Target, the Lsr2 protein (possibly a single domain of it): MSDPGDERELAEAVEALKAAEERVAAALRAFLARDPVTGRPVHGRIGRAADITGWGQQRVKETVTPELAERRRAQRDDGKEGRR

Starting design, a 77-residue minibinder: EEEGGTVAERKRRLISNVTRMATRLYNTANTAAATTNDDDDDDDDDDGTTLSDTIITTLAEIADEYDAIARSLARSL

Predicted complex (target, then binder):
């Protein structure tokens, strides 16, 4: 039987995890900053970031490119709203 | 993963996942620190996957955060 204090401890850990993931995201944005010559992240860095974090490459890309995440969300909402 | 189970089972799964991330970040930071001394004379190539000292330090700090979360959860079991 769960004690309310136990659930609060779990929720606090989840919030701490979210904060740590935001710090990972900030570090990835710096690492994956676009090369001004090519306009793209330096070759190989997306893959390296995915290996480091254990995240998929799509999550890495969305983490460092908010417009991509927003566009994907809008596409998903249209699909859900329209039909299933 | 997060489906069902008691709070204790959810804590254990989170400990496992968080510990795995901390291990990844520590391994990355330790390996990168061993290779950041880059005064080799054939090193005028721009290796795009080399981590800067600033990023290495940040990864180690984040690994400490993940590890602290896992330790706190383990104590609360």
């Amino acid at each position: 039987m769960s004690d309310p204090g136990d659930e609060r401890e779990l929720a606090e850990a989840v919030e701490a995890l979210k904060a740590a993931e935001e710090r990972v995201a900030a570090a990835l944005r710096a690492f994956l900053a676009r090369d001004p010559v090519t306009g793209r992240p330096v070759h190989g860095r997306i893959g390296r970031a995915a290996d480091i974090t254990g995240w998929g490459q799509q999550r890495v890309k969305e983490t460092v490119t908010p417009e991509l995440a927003e566009r994907r969300r809008a596409q998903r909402d249209d699909g859900k709203e329209g039909r299933r | 993963e997060e489906e069902g189970g008691t709070v204790a089972e959810r804590k254990r799964r989170l400990i496992s996942n968080v510990t795995r991330m901390a291990t990844r970040l520590y391994n990355t930071a330790n390996t990168a620190a061993a290779t950041t001394n880059d005064d080799d004379d054939d090193d005028d190539d721009d290796d795009g996957t080399t981590l800067s000292d600033t990023i290495i330090t940040t990864l180690a700090e984040i690994a400490d955060e993940y590890d602290a979360i896992a330790r706190s959860l383990a104590r609360s079991l």

The site is mostly helical. One stretch of the target offers acidic Asp6, Glu9 and Glu12, the nonpolar run of Leu10, Ala13, Ala16, Leu17, Ala20 and Val24, then Arg23 and Phe31. A second runs from the loop at Gly44 through Arg45, Arg48 and Ile52 to Trp55. The binder meets them with two helices and the end of the long, acidic loop between them.

All structures and outcomes here are computed, not measured. Each round edits the parent sequence, the best design so far, and edits carry forward only if the variant beats it.

## Round 1

After Glu2→Pro, Val7→Pro, Lys11→Met and Asp41→Glu, the binder shows a large predicted loss in affinity. No reliable pose emerges. In the parent, Val7 rests against target Ser2, Asp6 and Leu10, and Lys11 pairs with target Glu9, while the other two positions lack stable contacts. Proline may disturb the first helix, though no edit is isolated.

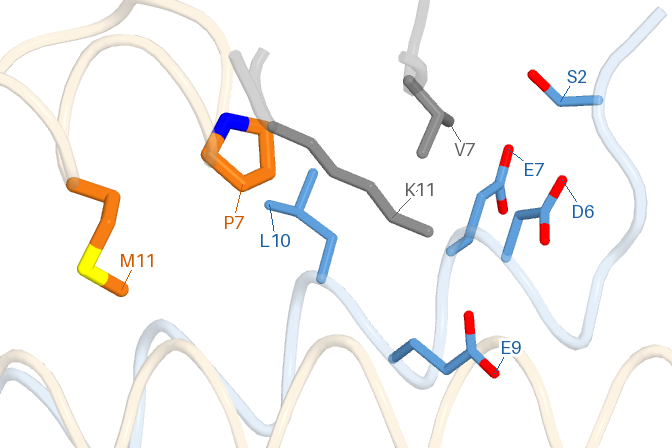
Val7→Pro and Lys11→Met overlaid on the parent's pose near target Asp6, Glu9 and Leu10, with old side chains gray, new ones orange and target residues blue. Here and below, any dashes link polar atoms that lie close in one sampled model; some don't hold up in repeat predictions, and the text doesn't count them.

## Round 2

For Asp45→Ile, Asp47→Glu and Ser72→Arg, the computed verdict is inconsequential. Arg72, on the second helix, forms salt bridges with target Glu9 and Glu12, where serine had no lasting contact. Binder Lys11 meanwhile gives up Glu9 for target Asp6 and Leu10, so the gain may be partly a trade. In the loop, Glu47 only grazes target Arg45 and Ile45 finds no partner.

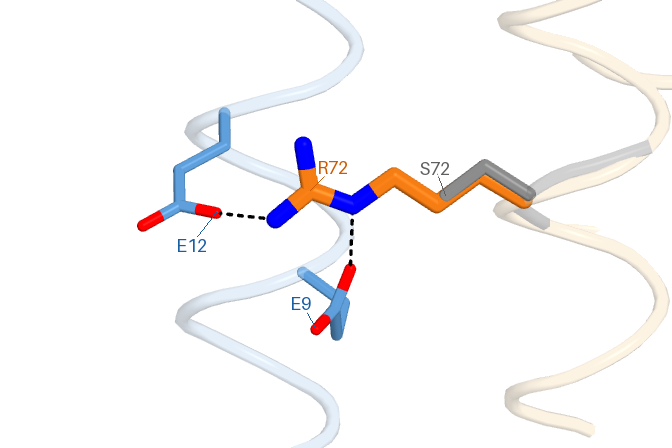
Ser72→Arg with target Glu9 and Glu12.

## Round 3

With Leu14→Ile and Ser72→Arg, the binder is predicted to bind about as before. Arg72 again reaches both target glutamates, and Lys11 again loses its bridge. On the first helix, Leu14 brushes target Leu10, Ala13, Val14 and Leu17, whereas isoleucine brushes only Leu10 and Val14. Such light contact may leave little at stake.

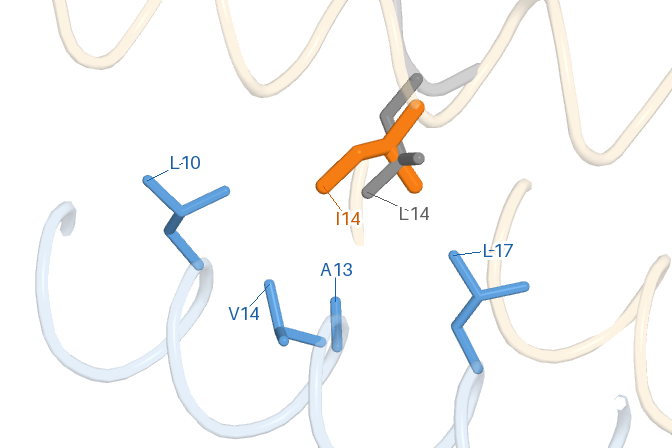
Leu14→Ile with target Leu10, Ala13, Val14 and Leu17.

## Round 4

Leu25→Met and Thr49→Tyr bring a steep drop in predicted affinity, and the complex cannot be placed with confidence. In the parent, Leu25 only skims target Ile52, but Thr49 lies against target Gly44 and makes a backbone hydrogen bond to Arg48. A bulky ring may not fit this close approach of the loop, although the methionine could also be responsible.

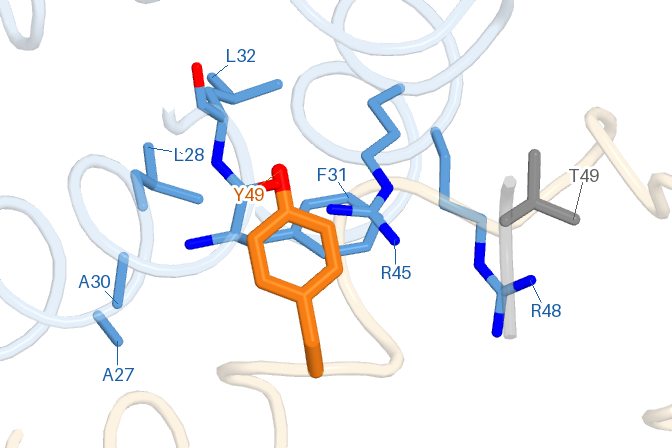
Thr49→Tyr overlaid on the parent's pose near target Phe31, Arg45 and Arg48.

## Round 5

The computed verdict on Arg24→Tyr, Ile55→Val and Leu73→Ala is strongly detrimental. Tyr24 keeps the arginine's contact with target Gly54 but exchanges Ile52 for Thr53. The two shortened side chains on the second helix lose their partners, target Phe31 for position 55 and Ala13 for position 73, and binder Ile69 loses target Leu17. Thinner nonpolar packing is a plausible cause.

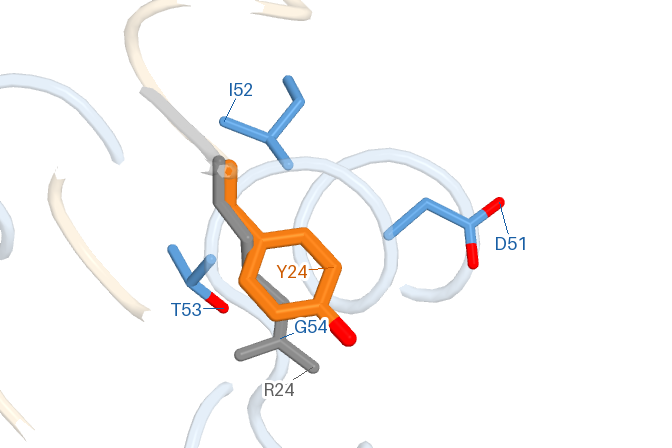
Arg24→Tyr with target Asp51, Ile52, Thr53 and Gly54.

## Round 6

Once Ile55→Thr and Glu65→Asp are made, modelled binding stays much the same. The shorter Asp65 keeps the salt bridge to target Arg23 while giving up the packing against it. Thr55 loses target Phe31, which suggests that this loss alone does not account for round 5.

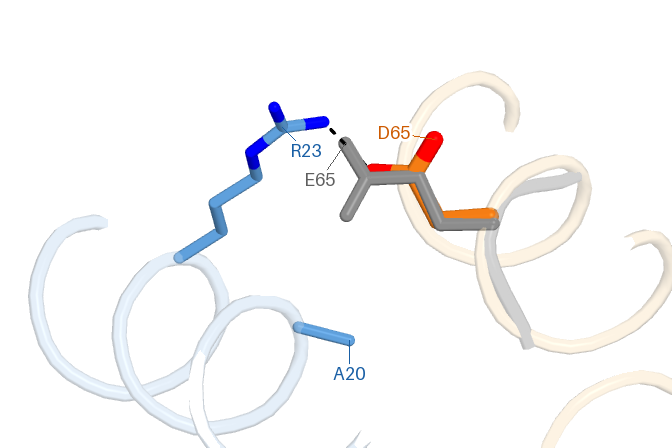
Glu65→Asp with target Ala20 and Arg23.

## Round 7

After Leu25→Val, Thr49→Glu, Ile62→Ser and Leu73→Thr, predicted affinity falls far below the parent's, with no dependable pose. Ile62 normally covers target Arg23 and Val24, and Leu73 covers Ala13, surfaces that small polar side chains probably suit poorly. The loop contact at Thr49 and the faint one at Leu25 change too, so the cause is unresolved.

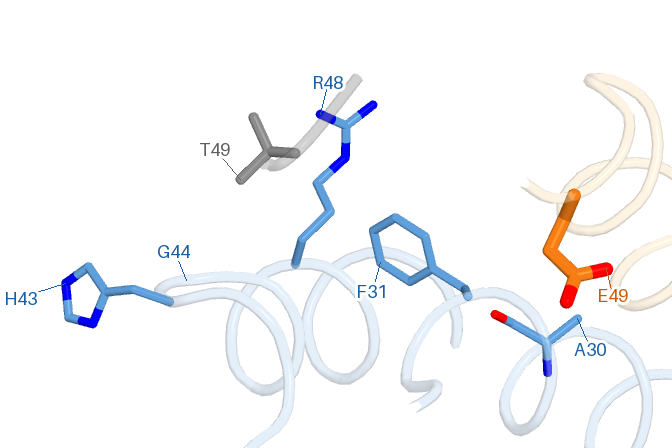
Thr49→Glu overlaid on the parent's pose near target Phe31, Gly44 and Arg48.

## Round 8

Gly48→Asp, Thr50→Val, Glu65→Arg and Ser76→Met are predicted to be highly detrimental. The binder finds no settled position. Arg65 puts a positive charge where the parent pairs with target Arg23. Gly48 hydrogen-bonds through its backbone to target Arg45, perhaps in a shape that favors glycine. Thr50 and Ser76 have only marginal contacts in the parent.

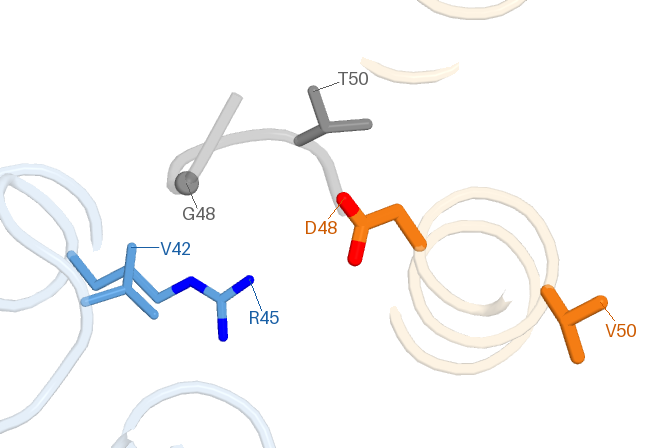
Gly48→Asp and Thr50→Val overlaid on the parent's pose near target Val42 and Arg45.

## Round 9

With Lys11→Met, Thr36→Lys, Asn37→Ala and Ser72→Arg, the binder is expected to hold the target about as tightly as the parent does. Met11 trades the bridge to target Glu9 for packing on Asp6 and Leu10, while Arg72 pairs with Glu9 and Glu12. Positions 36 and 37 stay off the interface. Methionine at 11 is therefore tolerated here, which points to other edits in round 1.

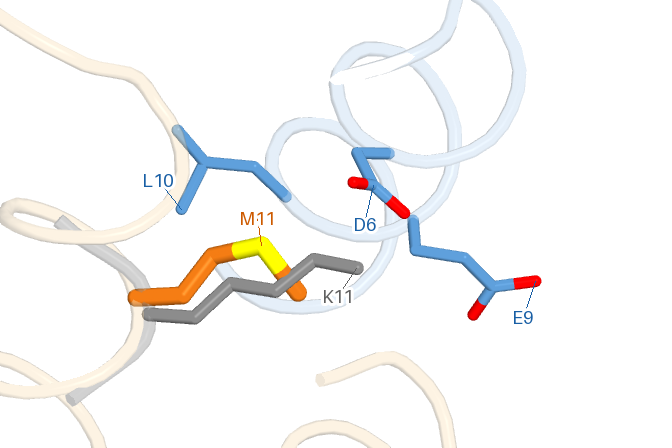
Lys11→Met with target Asp6, Glu9 and Leu10.

## Round 10

Lys11→Arg, Gly48→Tyr, Ile69→Leu and Leu73→Lys produce a large loss in computed affinity and leave the pose uncertain. Arg11 keeps its charge, but the loop glycine beside target Arg45 gains a ring. Ile69, which lies on target Ala16 and Leu17, changes shape, and a charge replaces the leucine over Ala13. Any of these could upset the fit.

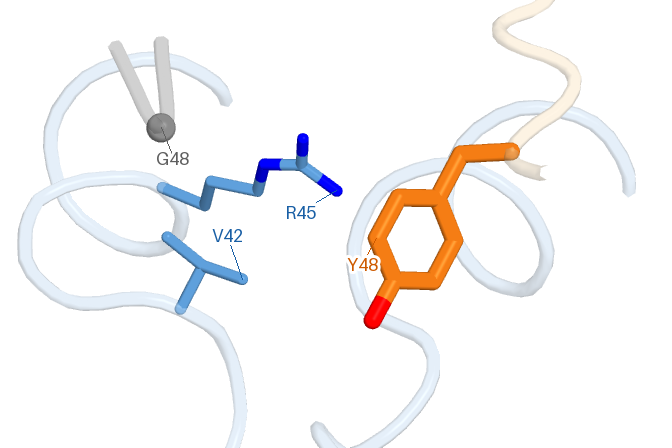
Gly48→Tyr overlaid on the parent's pose near target Val42 and Arg45.

## Round 11

For Glu1→Ser and Ser72→Arg, the computed verdict is beneficial, and this variant becomes the parent sequence. Arg72 bridges target Glu9 and Glu12, binder Ser76 settles against Glu9, and Lys11 turns from Glu9 to target Asp6. Position 1 has no stable contact either way. The same Arg72 bridges appeared in three neutral rounds, so contacts alone do not explain this gain.

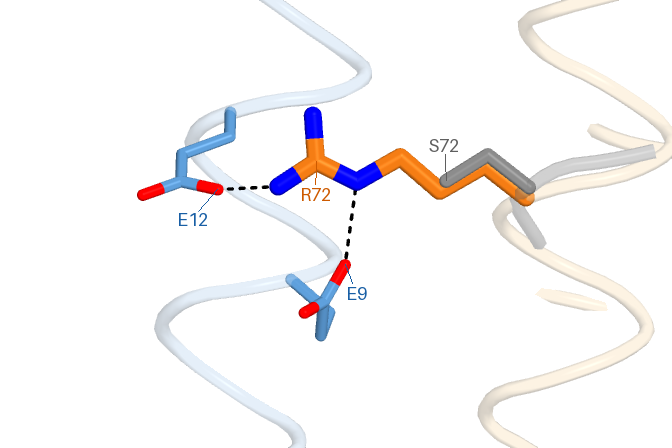
Ser72→Arg with target Glu9 and Glu12.

## Round 12

Once Lys11→Glu, Leu14→Pro, Leu73→Phe and Ser76→Thr are introduced, the binder is predicted to bind far more loosely. No convincing pose remains. Glu11 would face its former partner, target Asp6, with a like charge, and proline at 14 probably distorts the first helix. The other two edits add bulk over target Ala13 and Glu9.

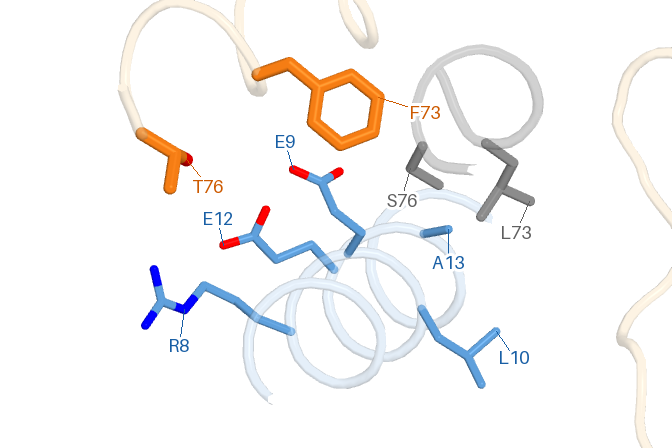
Leu73→Phe and Ser76→Thr overlaid on the parent's pose near target Glu9, Glu12 and Ala13.

## Round 13

After Asn17→His, Ile55→Met and Glu65→Asp, the binder shows a predicted gain in affinity, and all three edits carry forward. His17 reaches target Leu17, with which asparagine had no steady contact. The longer Met55 keeps target Phe31 and adds Ala27, while Asp65 retains the bridge to Arg23. Binder Leu14 and Leu59 also pack against target Ala13 and Ile52, respectively. Broader nonpolar coverage is the likely benefit, though no single edit can be credited.

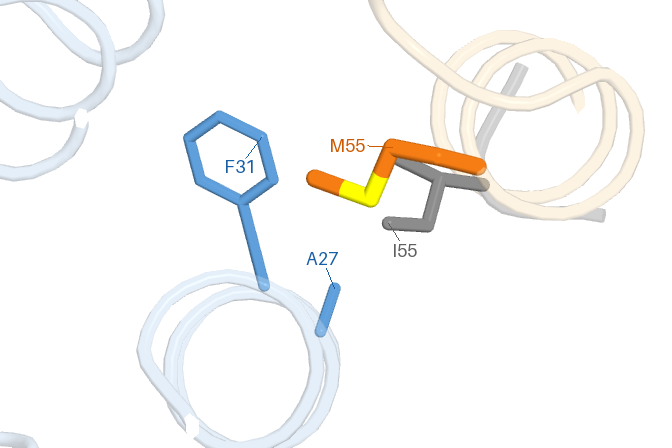
Ile55→Met with target Ala27 and Phe31.

## Round 14

Lys11→Met, Asp45→Ile, Thr50→Arg and Ala74→Arg are computed to be beneficial, giving a new parent sequence. Met11 replaces the salt bridge to target Asp6 with packing across Asp6, Glu9 and Leu10. Arg50 only grazes target Phe31, Arg45 and Arg48, but its neighbors engage Arg48, Thr49 by a backbone hydrogen bond and Leu51 by packing. Ile45 and Arg74 have no lasting contacts. Met11 and Ile45 each appeared in a neutral round, so the gain may depend on the combination.

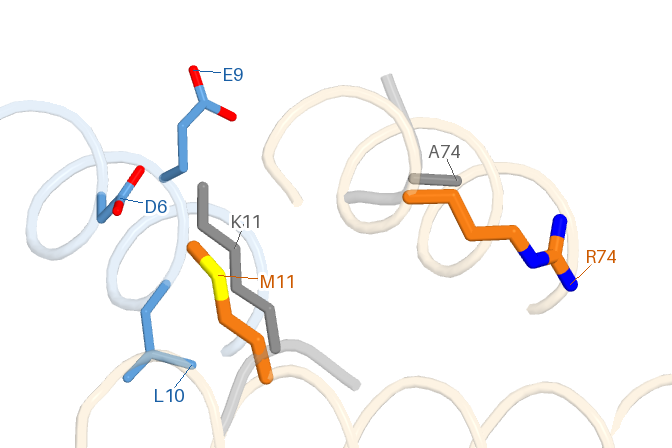
Lys11→Met and Ala74→Arg, with target Asp6, Glu9 and Leu10.

## Round 15

With Asn37→Ala and Asp38→Asn, predicted binding is essentially unchanged. These positions lie where the first helix runs into the loop, and neither holds a contact with the target before or after, which fits the lack of effect.

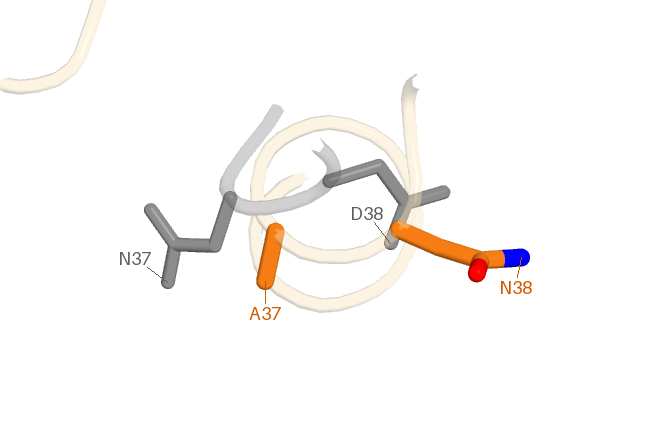
Asn37→Ala and Asp38→Asn, with no target residue close enough to draw.

## Round 16

Leu25→Met, Thr28→Gln, Asp65→Asn and Leu73→Ile cause a large predicted loss in affinity. The binder adopts a different pose. Gln28 loses target Ile52, and uncharged Asn65 loses Arg23. Ile73 moves from target Ala13 to Ala27, Leu28, Phe31 and Ile52, while position 25 shifts from the edge of Ile52 to the edge of Leu10. The new contacts apparently do not make up for the original arrangement.

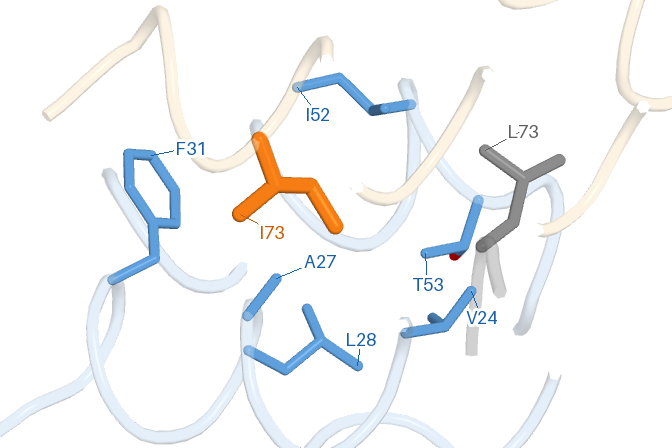
Leu73→Ile near target Ala27, Leu28, Phe31 and Ile52, with the old binder overlaid on the new pose.

## Round 17

The modelled verdict on Thr28→Arg, Tyr66→Ile and Leu73→Met is severely detrimental, and no trustworthy pose is found. The parent's Tyr66 spans target Leu17, Ala20 and Val24, a surface that isoleucine is probably too small to cover. The contacts of Thr28 with target Ile52 and of Leu73 with Ala13 are altered at the same time.

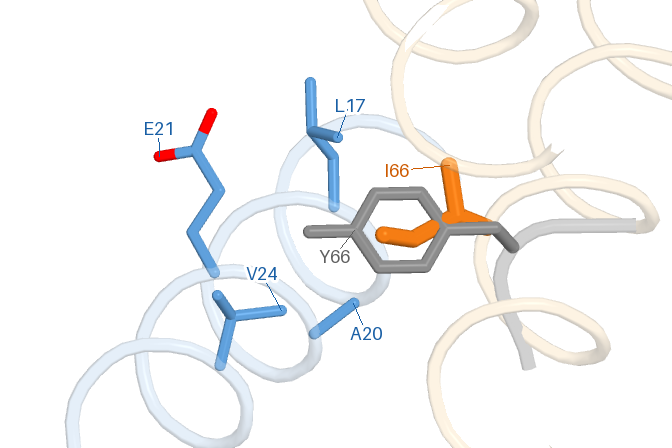
Tyr66→Ile with target Leu17, Ala20, Glu21 and Val24.

## Round 18

Once Val7→Leu, Leu25→Met, Leu51→Phe and Ser76→Ala are made, the binder is expected to bind much more loosely. Positions 7, 51 and 76 keep their partners, and Met25 now packs against target Ile52 and Thr53. Elsewhere, binder Met11 loses target Asp6 and Glu9, and Met21 loses Trp55. Larger side chains may nudge the first helix away, but the contacts only partly explain so large a drop.

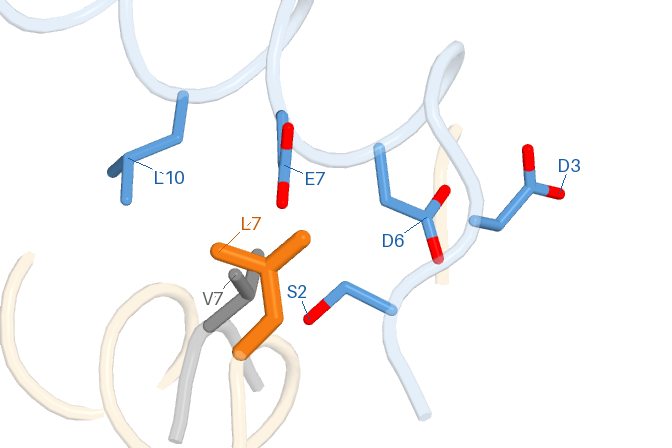
Val7→Leu with target Ser2, Asp6, Glu7 and Leu10.

## Round 19

After Val7→His and Arg72→His, predicted affinity is lower than the parent's. Valine packed against target Ser2, Asp6, Glu7 and Leu10, whereas His7 merely brushes Asp6 and Leu10. His72, shorter than arginine and mostly uncharged, loses both salt bridges to target Glu9 and Glu12. Binder Arg10 and Met11 shed contacts too, suggesting that this end of the interface loosens.

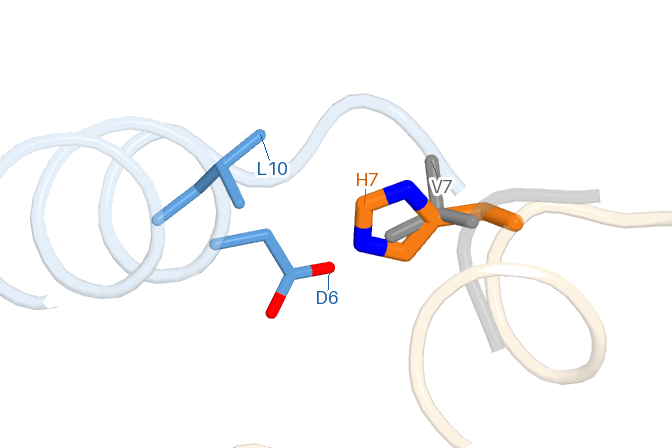
Val7→His near target Asp6 and Leu10, with the old binder overlaid on the new pose.

## What the target favors

The best design comes from round 14. It has a confidently modelled interface and is predicted to bind far better than the start. It carries Glu1→Ser, Lys11→Met, Asn17→His, Asp45→Ile, Thr50→Arg, Ile55→Met, Glu65→Asp, Ser72→Arg and Ala74→Arg.

Final design: SEEGGTVAERMRRLISHVTRMATRLYNTANTAAATTNDDDDDDDIDDGTRLSDTMITTLAEIADDYDAIARRLRRSL

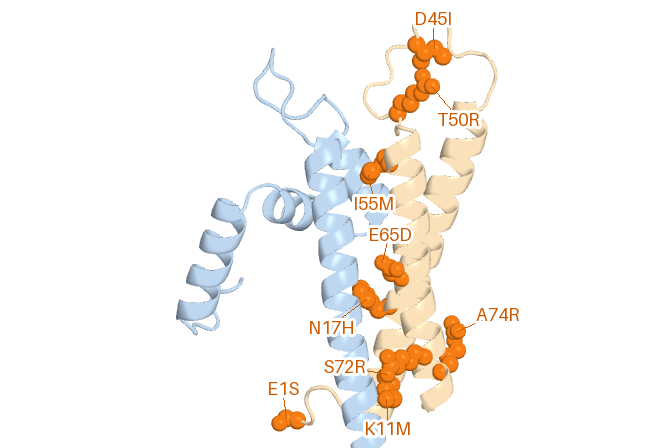
The whole final complex, with the target pale blue, the binder pale orange and side chains that differ from the start as orange spheres.

The predictions favor continuous, mostly nonpolar coverage of the target from Leu10 to Phe31. On the binder's second helix, that means Met55, Ile62, the broad ring of Tyr66, Ile69 and Leu73. On the first, compact Val7 and flexible Met11 cover target Leu10, His17 meets Leu17, and Met21, Arg24 and Thr28 hold the stretch from Asp51 to Trp55.

Around this packing, the predictions favor complementary charges: acids at binder positions 61 and 65 for target Arg23, and arginine at 72 for target Glu9 and Glu12, although adding that arginine does not always help. In the loop they favor keeping Gly48 and Thr49, which make backbone hydrogen bonds to target Arg45 and Arg48, and Leu51 against target Phe31.

They disfavor proline in the first helix, like charges facing target Asp6 or Arg23, and bulky or acidic replacements at 48 and 49. Every variant that changes binder Leu25 or Leu73 is also predicted to be far worse. None of these changes is tested alone, so each is a caution drawn from combinations.